Swaps in an antibody Fv against a Xenorhabdus Thoeris anti-defense 2-like protein

Target sequence: MSEINKPEKTSANQNCFINPDQYKNHDVVAPVGSYPWAIIQLYLGNLMYRNDWDYPNEYIGLVPESGEGDNLPYVIKKRIHNNFEQWQPAQEDMMACDWVMY

Starting heavy and light variable domains: VH: QVQLVQSGAEVKKPGASVKVSCKASGYSFSDYFINWVRQATGQGLEWMGGMLELFRFTGYAQKFQGRVTMTTNTAISTAYMELSSLRSEDTAVYYCVRSTYSDDDEESSVFLDPWGQGTLVTVSS VL: QSVLTQPPSASGTPGQRVTISCSGSSSNIGSHYVSWYQQLPGTAPKLLIYSNNKRPSGVPDRFSGSKSGTSASLAIGGLQSEDEADYYCAAVEDHSNPGMVFGGGTRLTVL

Predicted complex (target, then binder):
């Protein structure tokens, strides 16, 4: 019948990780260049960067959290030349409109 | 020490497919782009596509979209390039090559090193 | 049909200095570093110059590179018979799939 108030399952939140495969074949409705668009592109397996970053040496991508690749949560990592770090957006990144697909 | 070793030469008929392998050693395979570049006899170099396994990323040159499939077997540090619906103009030497980043923190460059030895694919009837 | 333009051939005699040009645009050489590759007959290309002017270990200092504006140049001093090869420039291209754009190659003949 109604599915509106379904997600009050606290135990599900502990095990609720993204599965990038769920985004395949889905229509994306977000302005190109926006942060929501960029995040969806990451889930689809693309690499992303801000227009003023050092292309092609500086970009972000979605990867499994370290170790074996099975059933681990995904994280966003940033590459800067030969260095990798877990990346978290600043507010300016989330509000930006200059996201570019690698 | 860093090395890419490719599978041997292939002879194919038009309409067939070919799969070339490239085994990497001496570095962390998943951390660097592996590229495929081909060279027809007496011609220049042509980038076909590349993969970055750490990020599960694959990019194909538009010219080859729909005919090329690039895959890896990370357990044996090996990349594969498969080209389907072969034609005589696909006769070329196919190279795998790693993208490498400079260590200079004031100069950001990417360059191609090392190269595999190349795999000749001949398409003839 | 190459994105970067090189002369198709060059020549010199042993001991001479030869230069090979590579012309691009603001979206490649103008914004990004240039690398150069040497291809001896029957062999794979080999990195010769990276970051416009740097030599990897094992490349003699008679090979040098430079970049000005949207153009790059490879210079070979003290030319030797073993330098007879094809030479390619390459750079990244803005707004392109990951990959490099190449020059058409220059066949160097040592007379």
């Amino acid at each position: 019948m109604s599915e509106i108030n379904k997600p009050e399952k606290t135990s599900a939140n502990q095990n609720c990780f993204i599965n990038p495969d769920q985004y395949k074949n889905h229509d994306v409705v977000a302005p190109v260049g926006s942060y929501p668009w960029a995040i969806i592109q990451l889930y689809l397996g693309n690499l992303m960067y801000r227009n003023d970053w050092d292309y092609p040496n500086e970009y972000i991508g979605l990867v499994p959290e370290s170790g074996e690749g099975d059933n681990l949560p995904y994280v966003i990592k940033k590459r800067i030349h030969n260095n990798f770090e877990q990346w978290q957006p600043a507010q300016e990144d989330m509000m930006a409109c200059d996201w570019v697909m690698y | 020490q860093v090395q890419l070793v490719q599978s041997g030469a292939e002879v194919k008929k038009p309409g067939a497919s070919v799969k070339v392998s490239c085994k990497a050693s001496g570095y962390s395979f998943s951390d660097y782009f592996i590229n495929w570049v081909r060279q027809a006899t007496g011609q220049g170099l042509e980038w076909m596509g590349g993969m970055l396994e750490l990020f599960r990323f694959t990019g194909y040159a538009q010219k080859f979209q729909g005919r090329v499939t690039m895959t890896t077997n990370t357990a044996i540090s090996t990349a594969y390039m498969e080209l389907s619906s072969l034609r005589s103009e696909d006769t070329a030497v196919y190279y795998c090559v790693r993208s490498t980043y400079s260590d200079d923190d004031e100069e950001s460059s990417v360059f191609l090193d090392p190269w595999g030895q190349g795999t000749l694919v001949t398409v003839s009837s | 049909q190459s994105v970067l333009t090189q002369p198709p051939s060059a020549s010199g005699t042993p001991g001479q200095r030869v230069t090979i040009s590579c012309s691009g645009s603001s979206s490649n050489i103008g914004s990004h570093y240039v690398s150069w590759y040497q291809q001896l007959p029957g062999t794979a290309p080999k990195l010769l110059i990276y970051s416009n002017n740097k030599r990897p270990s094992g490349v003699p200092d008679r090979f040098s590179g430079s970049k000005s504006g949207t153009s790059a140049s490879l210079a070979i001093g003290g030319l030797q018979s073993e330098d007879e090869a094809d030479y390619y420039c390459a750079a990244v291209e803005d707004h392109s799939n990951p990959g490099m754009v190449f020059g058409g190659g220059t066949r160097l003949t040592v007379l």

The site was a patch of sheet and its adjoining loops. The heavy chain covered target Leu47, Tyr59, Val63 and Phe84 and reached Arg79, His81 and Asn82, while the light chain met Tyr55, Pro56 and Tyr102. Antibody residues are marked heavy or light and numbered sequentially along each chain; unmarked residues belong to the target. All structures and binding effects here were computed predictions, and none was measured.

1. The first mutant was heavy Asp31Gln/Asp105Asn with light Asn97Lys. Heavy Asp31 lay against Phe84 and made a backbone hydrogen bond to Arg79; the other two grazed His81 and Tyr55, respectively. Versus the starting design, this was probably the stronger binder, and it became the parent. Heavy Gln31 kept the old contacts, while hydrogen bonds around His81 and Asn82 were rearranged. All three swaps made the antibody less negative, which may have suited this acidic target.

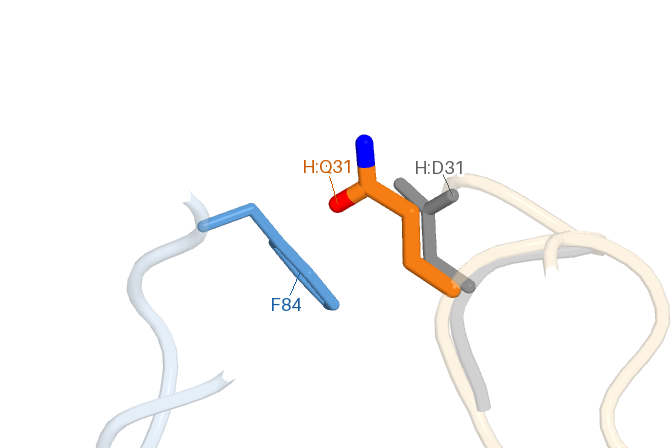
Heavy Asp31Gln beside Phe84, with the old side chain gray, the new one orange and target residues blue. Each close-up shows one of several predicted models, with close polar atoms joined by dashes; a bond that most other predictions lack is treated as absent in the text.

2. Heavy Phe33Ser replaced a CDR-H1 ring that rested on Tyr102. The swap was predicted to weaken binding greatly, and the parent stayed. No reliable pose emerged, suggesting that serine was too small and polar to replace the aromatic packing.

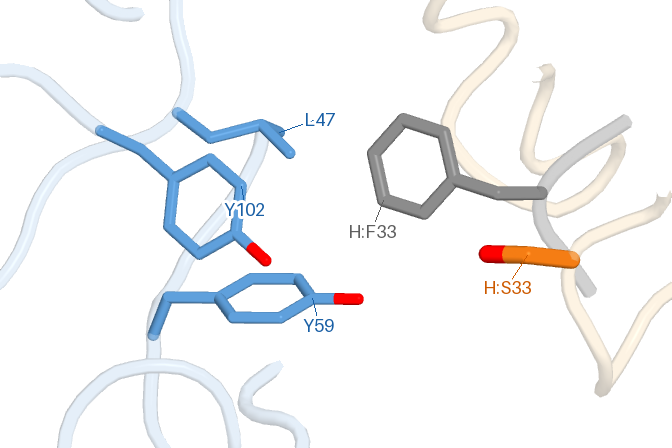
Heavy Phe33Ser with Leu47, Tyr59 and Tyr102.

3. Heavy Ser28Thr/Ser108Pro changed a residue with no lasting target contact and a CDR-H3 serine hydrogen-bonded to Asp54 and Asn57. The predicted consequence was strengthened binding, and both swaps were carried forward. Heavy Pro108 gave up those bonds and settled against His81. That packing, or a stiffer loop, may have helped, although heavy Thr28 was never tested separately.

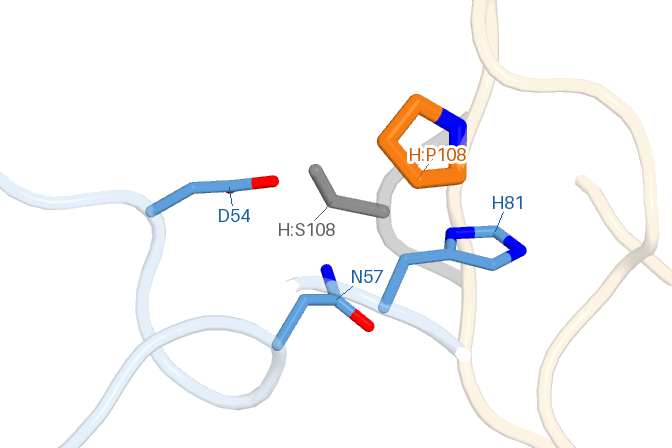
Heavy Ser108Pro with Asp54, Asn57 and His81.

4. Heavy Phe55Thr came with light His32Ala/His95Tyr. Heavy Phe55 lay across Leu47, Tyr59, Gly61, Val63, Lys77 and Phe84; light His32 touched Tyr55, and light His95 hydrogen-bonded to Tyr49. In the model, the combination appeared to compromise binding severely and was dropped. It could not be placed with confidence. Losing the ring from that largely hydrophobic patch was the chief suspect, though the light swaps could have contributed.

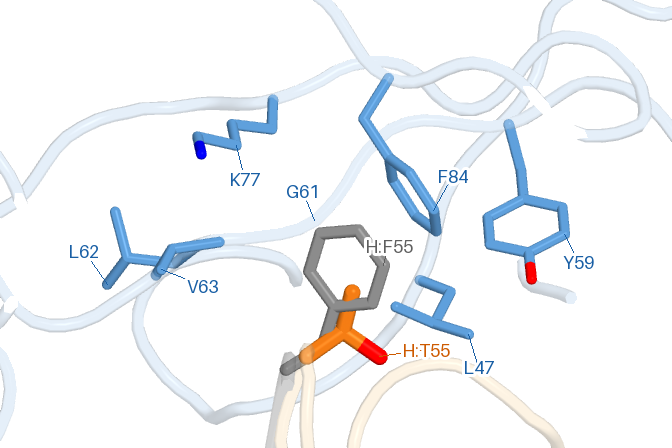
Heavy Phe55Thr, laid onto the parent's pose, near Leu47, Tyr59, Val63 and Phe84.

5. Heavy Leu54Phe/Phe55Ile altered the same ring and its neighbor, which touched Val63 and Phe84. Versus the parent, this mutant was probably a far weaker binder, and it was discarded. Again the pose was uncertain. Hydrophobicity alone seemed insufficient: branched isoleucine may have fitted poorly, or the new phenylalanine may have crowded the site.

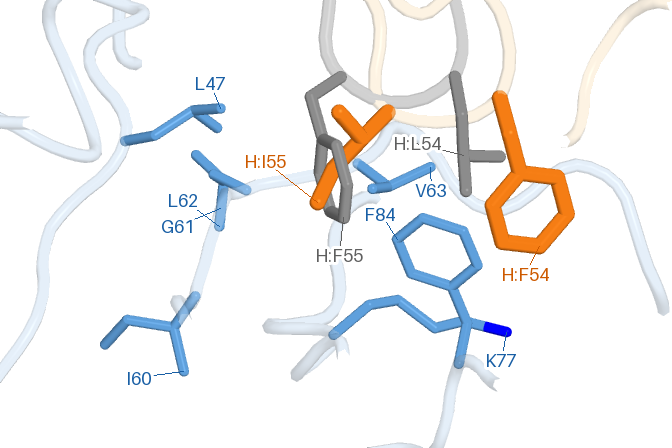
Heavy Leu54Phe/Phe55Ile near Leu47, Val63, Lys77 and Phe84.

6. Heavy Tyr101Phe/Ser102Arg changed adjacent CDR-H3 residues. The tyrosine hydrogen-bonded to Tyr59 and leaned on Arg79 and His81, while the serine's backbone bonded to His81 and Asn82. The pair was predicted to weaken binding sharply and was not kept. Heavy Phe101 retained only Arg79, heavy Arg102 found no steady partner, and heavy Leu54 lost Val63. The bulky arginine may have pulled the backbone away.

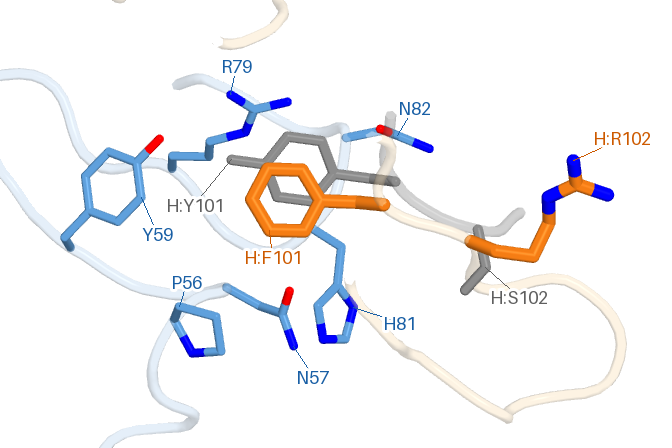
Heavy Tyr101Phe/Ser102Arg with Tyr59, Arg79, His81 and Asn82.

7. Heavy Gln31Asp/Val110Thr restored the original aspartate beside Arg79 and Phe84 and replaced a valine touching Pro56. The computed consequence was roughly preserved binding, so the parent stood. Heavy Thr110 hydrogen-bonded to Asn57 and light Lys97 to Tyr49, but heavy Asp31 lost Arg79 and heavy Tyr101 lost Tyr59. Gains and losses plausibly cancelled.

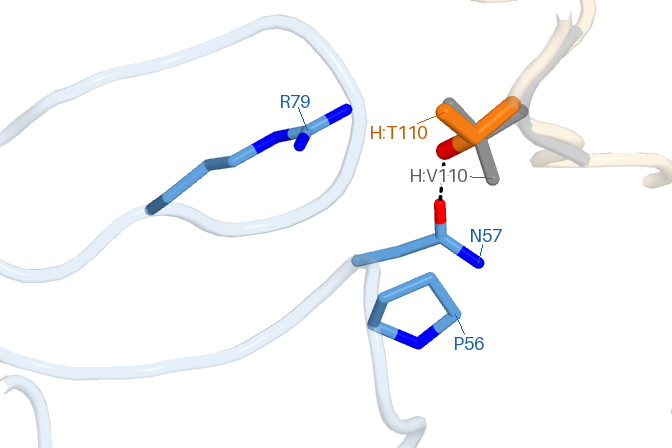
Heavy Val110Thr with Pro56, Asn57 and Arg79.

8. Heavy Arg56Gly/Ser102Asp/Pro108Ser came with light His95Arg. The old residues contacted, in order, Pro64, the His81–Asn82 loop, His81 and Tyr49. The set appeared to compromise predicted binding and was dropped. Heavy Gly56 and Asp102 held no steady contact, heavy Ser108 only skimmed the target, and light Arg95 bonded to Asn51 instead. The heavy-chain losses probably added up.

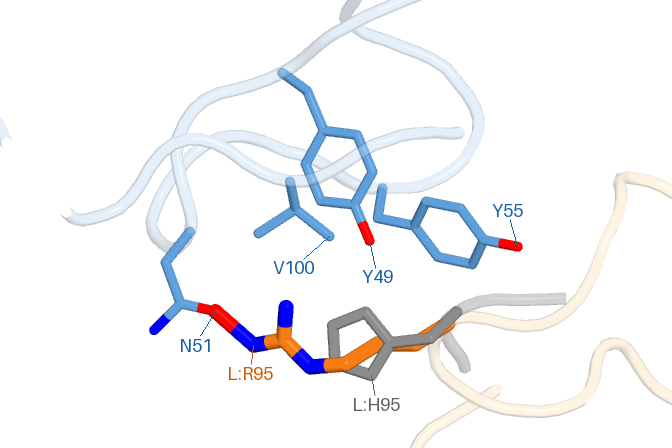
Light His95Arg with Tyr49, Asn51, Tyr55 and Val100.

9. Heavy Asp103Tyr replaced a residue that only brushed His81 and Asn82. Versus the parent, it was probably the weaker binder, and it was set aside. The ring reached Asn82, but heavy Ser102 lost its backbone bond to that residue, apparently a poor trade in this setting.

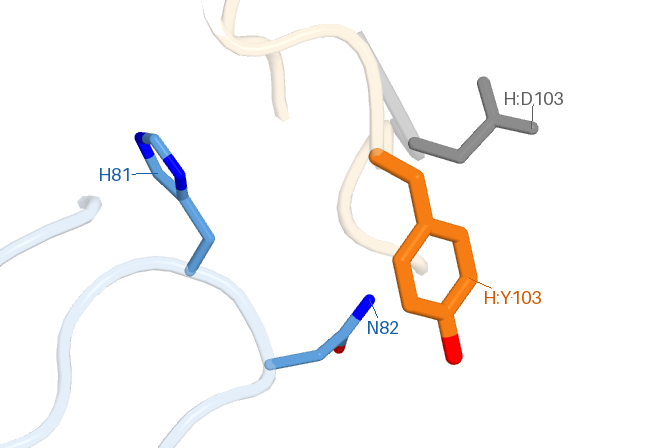
Heavy Asp103Tyr with His81 and Asn82.

10. Heavy Phe57Asp/Ser102Asn replaced a ring lying on Asn46 and Leu47 and the serine bonded to His81 and Asn82. The swaps were predicted to weaken binding, and the parent remained. Heavy Asp57 gained a salt bridge to Arg79 and hydrogen bonds to Tyr59 and Tyr102, but the pose shifted. Heavy Asn102 disengaged and other heavy-chain contacts were lost, which presumably outweighed the new bonds.

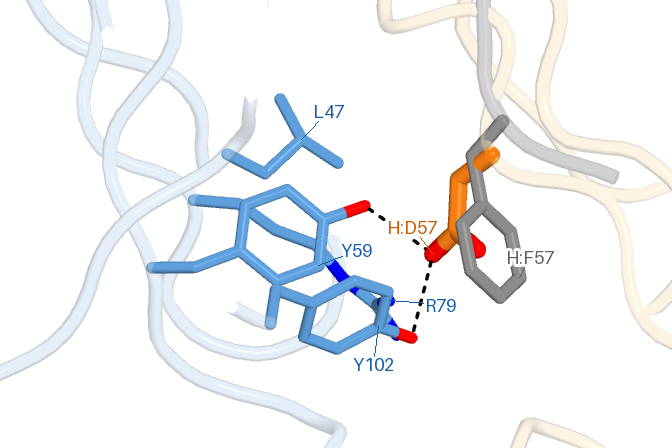
Heavy Phe57Asp, with the parent laid onto the new pose, near Leu47, Tyr59, Arg79 and Tyr102.

11. Heavy Tyr101Phe, removing the hydroxyl bonded to Tyr59, was paired with light Ser96Asp, at a residue whose backbone bonded to Tyr55. The modelled consequence was essentially preserved binding, leaving the parent in place. Heavy Phe101 touched Arg79 and Asn82; light Asp96 let go, while light Lys97 engaged Tyr49 and Tyr55. The hydroxyl thus looked dispensable, pointing toward heavy Ser102Arg as the larger problem in mutant 6.

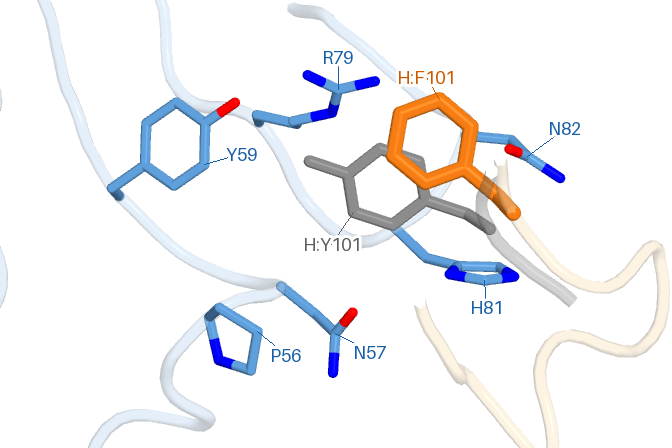
Heavy Tyr101Phe with Tyr59, Arg79, His81 and Asn82.

12. Light His95Ser replaced the CDR-L3 histidine bonded to Tyr49. In the model, it appeared to boost binding, and this became the parent. The serine made no steady contact, but light Lys97 took over Tyr49 and lay against Tyr55, and heavy Phe57 reached Tyr102. The smaller side chain may have let the loop settle more favorably.

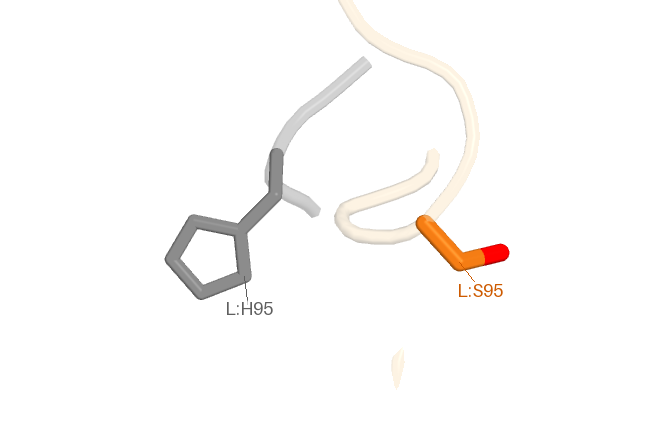
Light His95Ser, with the parent laid onto the new pose and no target residue near enough to draw.

13. Heavy Leu52Ile/Phe57Tyr/Asp103Tyr came with light Glu93Asp. Heavy Leu52 touched Tyr59, heavy Phe57 touched Leu47 and Tyr102, heavy Asp103 grazed Asn82, and light Glu93 had no regular partner. Versus the parent, this was probably the stronger binder, and all four swaps were kept. Heavy Tyr57 added Asn46, heavy Phe33 gained Leu47, and heavy Tyr101 gained Asn57, though heavy Ile52 and Tyr103 made only glancing contact. Better aromatic packing was a plausible cause, but no swap could be credited individually, least of all heavy Asp103Tyr, which had fared worse alone.

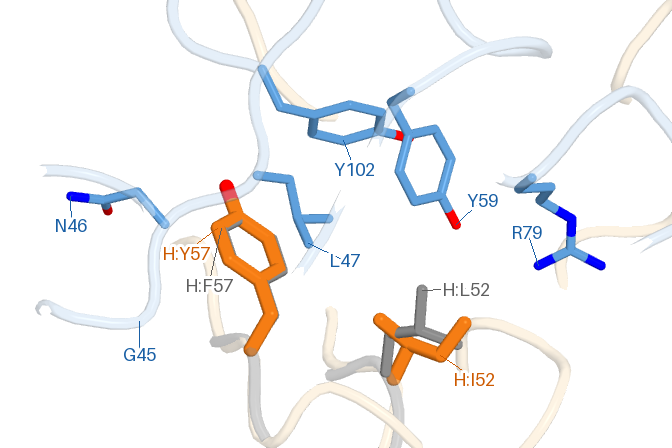
Heavy Leu52Ile/Phe57Tyr with Asn46, Leu47, Tyr59 and Tyr102.

14. Heavy Arg56Ile/Val110Ser and light His32Tyr changed residues touching Pro64, Pro56 and Tyr55, respectively. The mutant was predicted to weaken binding and was discarded. Heavy Ile56 and light Tyr32 kept their partners, but heavy Ser110 hardly reached Pro56. Light Lys97 also lost Tyr49, Tyr55 and its bond to the Met101 backbone, so the damage may have been partly indirect.

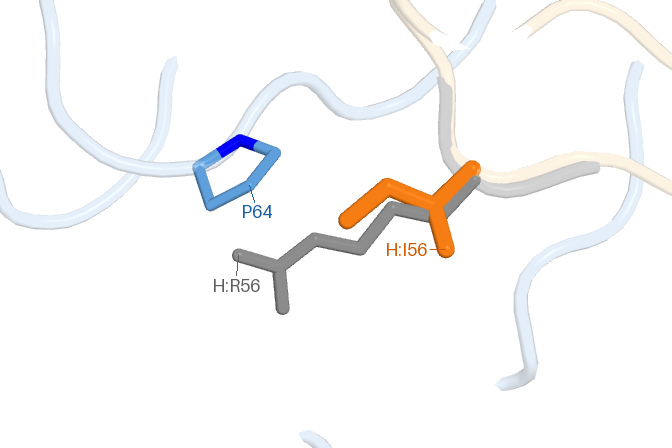
Heavy Arg56Ile beside Pro64.

15. Heavy Phe55Lys/Asp104Asn/Ser109Asn came with light Pro98Val. Besides the ring on the sheet, these replaced two residues brushing His81 and a proline resting on Tyr102. The predicted consequence was greatly weakened binding, and the parent stayed. No trustworthy pose was found. A positive charge on the hydrophobic patch, close to Lys77, was the likeliest cause, though it was not isolated.

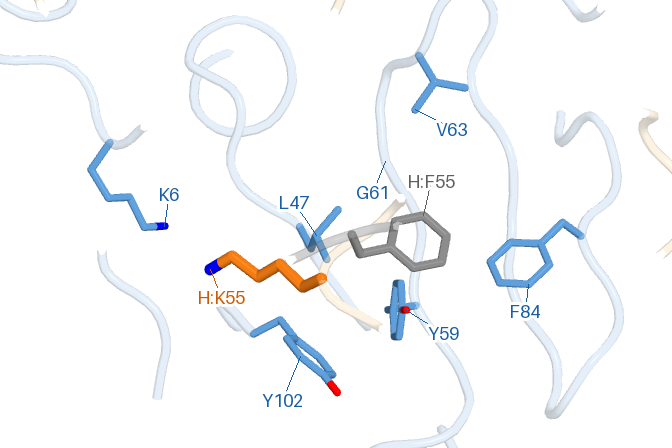
Heavy Phe55Lys near Leu47, Tyr59, Val63 and Phe84.

16. Heavy Arg56Lys/Ser109Asp came with light Val92Tyr. The arginine touched Pro64, the serine skimmed Asn57 and His81, and the valine met Tyr55 and Pro56. In the model, the set appeared to be about neutral and was not adopted. Each new residue kept its predecessor's contacts, suggesting some latitude at these positions.

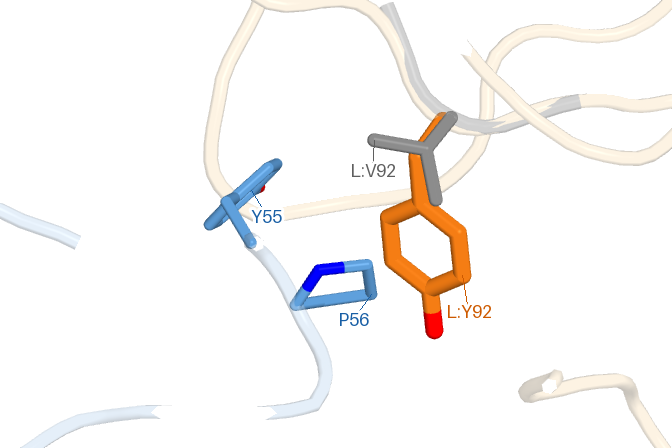
Light Val92Tyr with Tyr55 and Pro56.

The best design was mutant 13, with a confidently modelled interface and far better predicted binding than the start. It carried heavy Ser28Thr/Asp31Gln/Leu52Ile/Phe57Tyr/Asp103Tyr/Asp105Asn/Ser108Pro and light Glu93Asp/His95Ser/Asn97Lys.

Final sequences: VH: QVQLVQSGAEVKKPGASVKVSCKASGYTFSQYFINWVRQATGQGLEWMGGMIELFRYTGYAQKFQGRVTMTTNTAISTAYMELSSLRSEDTAVYYCVRSTYSYDNEEPSVFLDPWGQGTLVTVSS VL: QSVLTQPPSASGTPGQRVTISCSGSSSNIGSHYVSWYQQLPGTAPKLLIYSNNKRPSGVPDRFSGSKSGTSASLAIGGLQSEDEADYYCAAVDDSSKPGMVFGGGTRLTVL

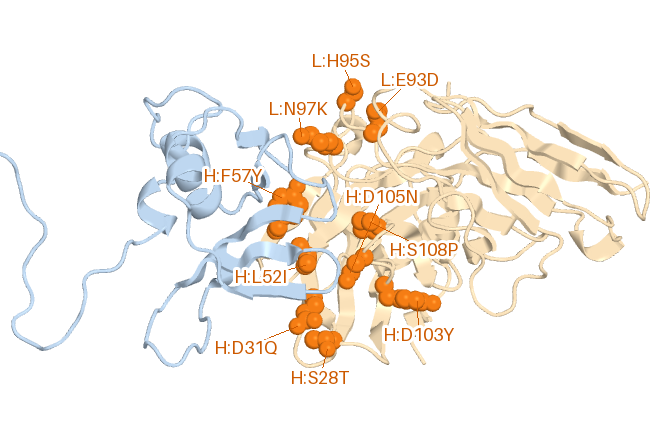
The final complex, with the target pale blue, the antibody pale orange and side chains that differ from the start as orange spheres.

The predictions favored an aromatic core: heavy Phe55 on the sheet around Tyr59, Val63 and Phe84, flanked by heavy Leu54, with heavy Phe33 and Tyr57 against Leu47 and Tyr102. Near Arg79, His81 and Asn82, they favored a ring at heavy 101, serine at heavy 102 and proline at heavy 108. On the light chain, they favored a small residue at 95 and a lysine at 97 reaching Tyr49, Tyr55 and the Met101 backbone. Arginine or lysine both seemed acceptable at heavy 56. The main things to avoid were losing the rings at heavy 33 and 55, replacing heavy Ser102, and adding contacts that displaced existing ones, although only the case of heavy 33 among those named residues rested on a single swap.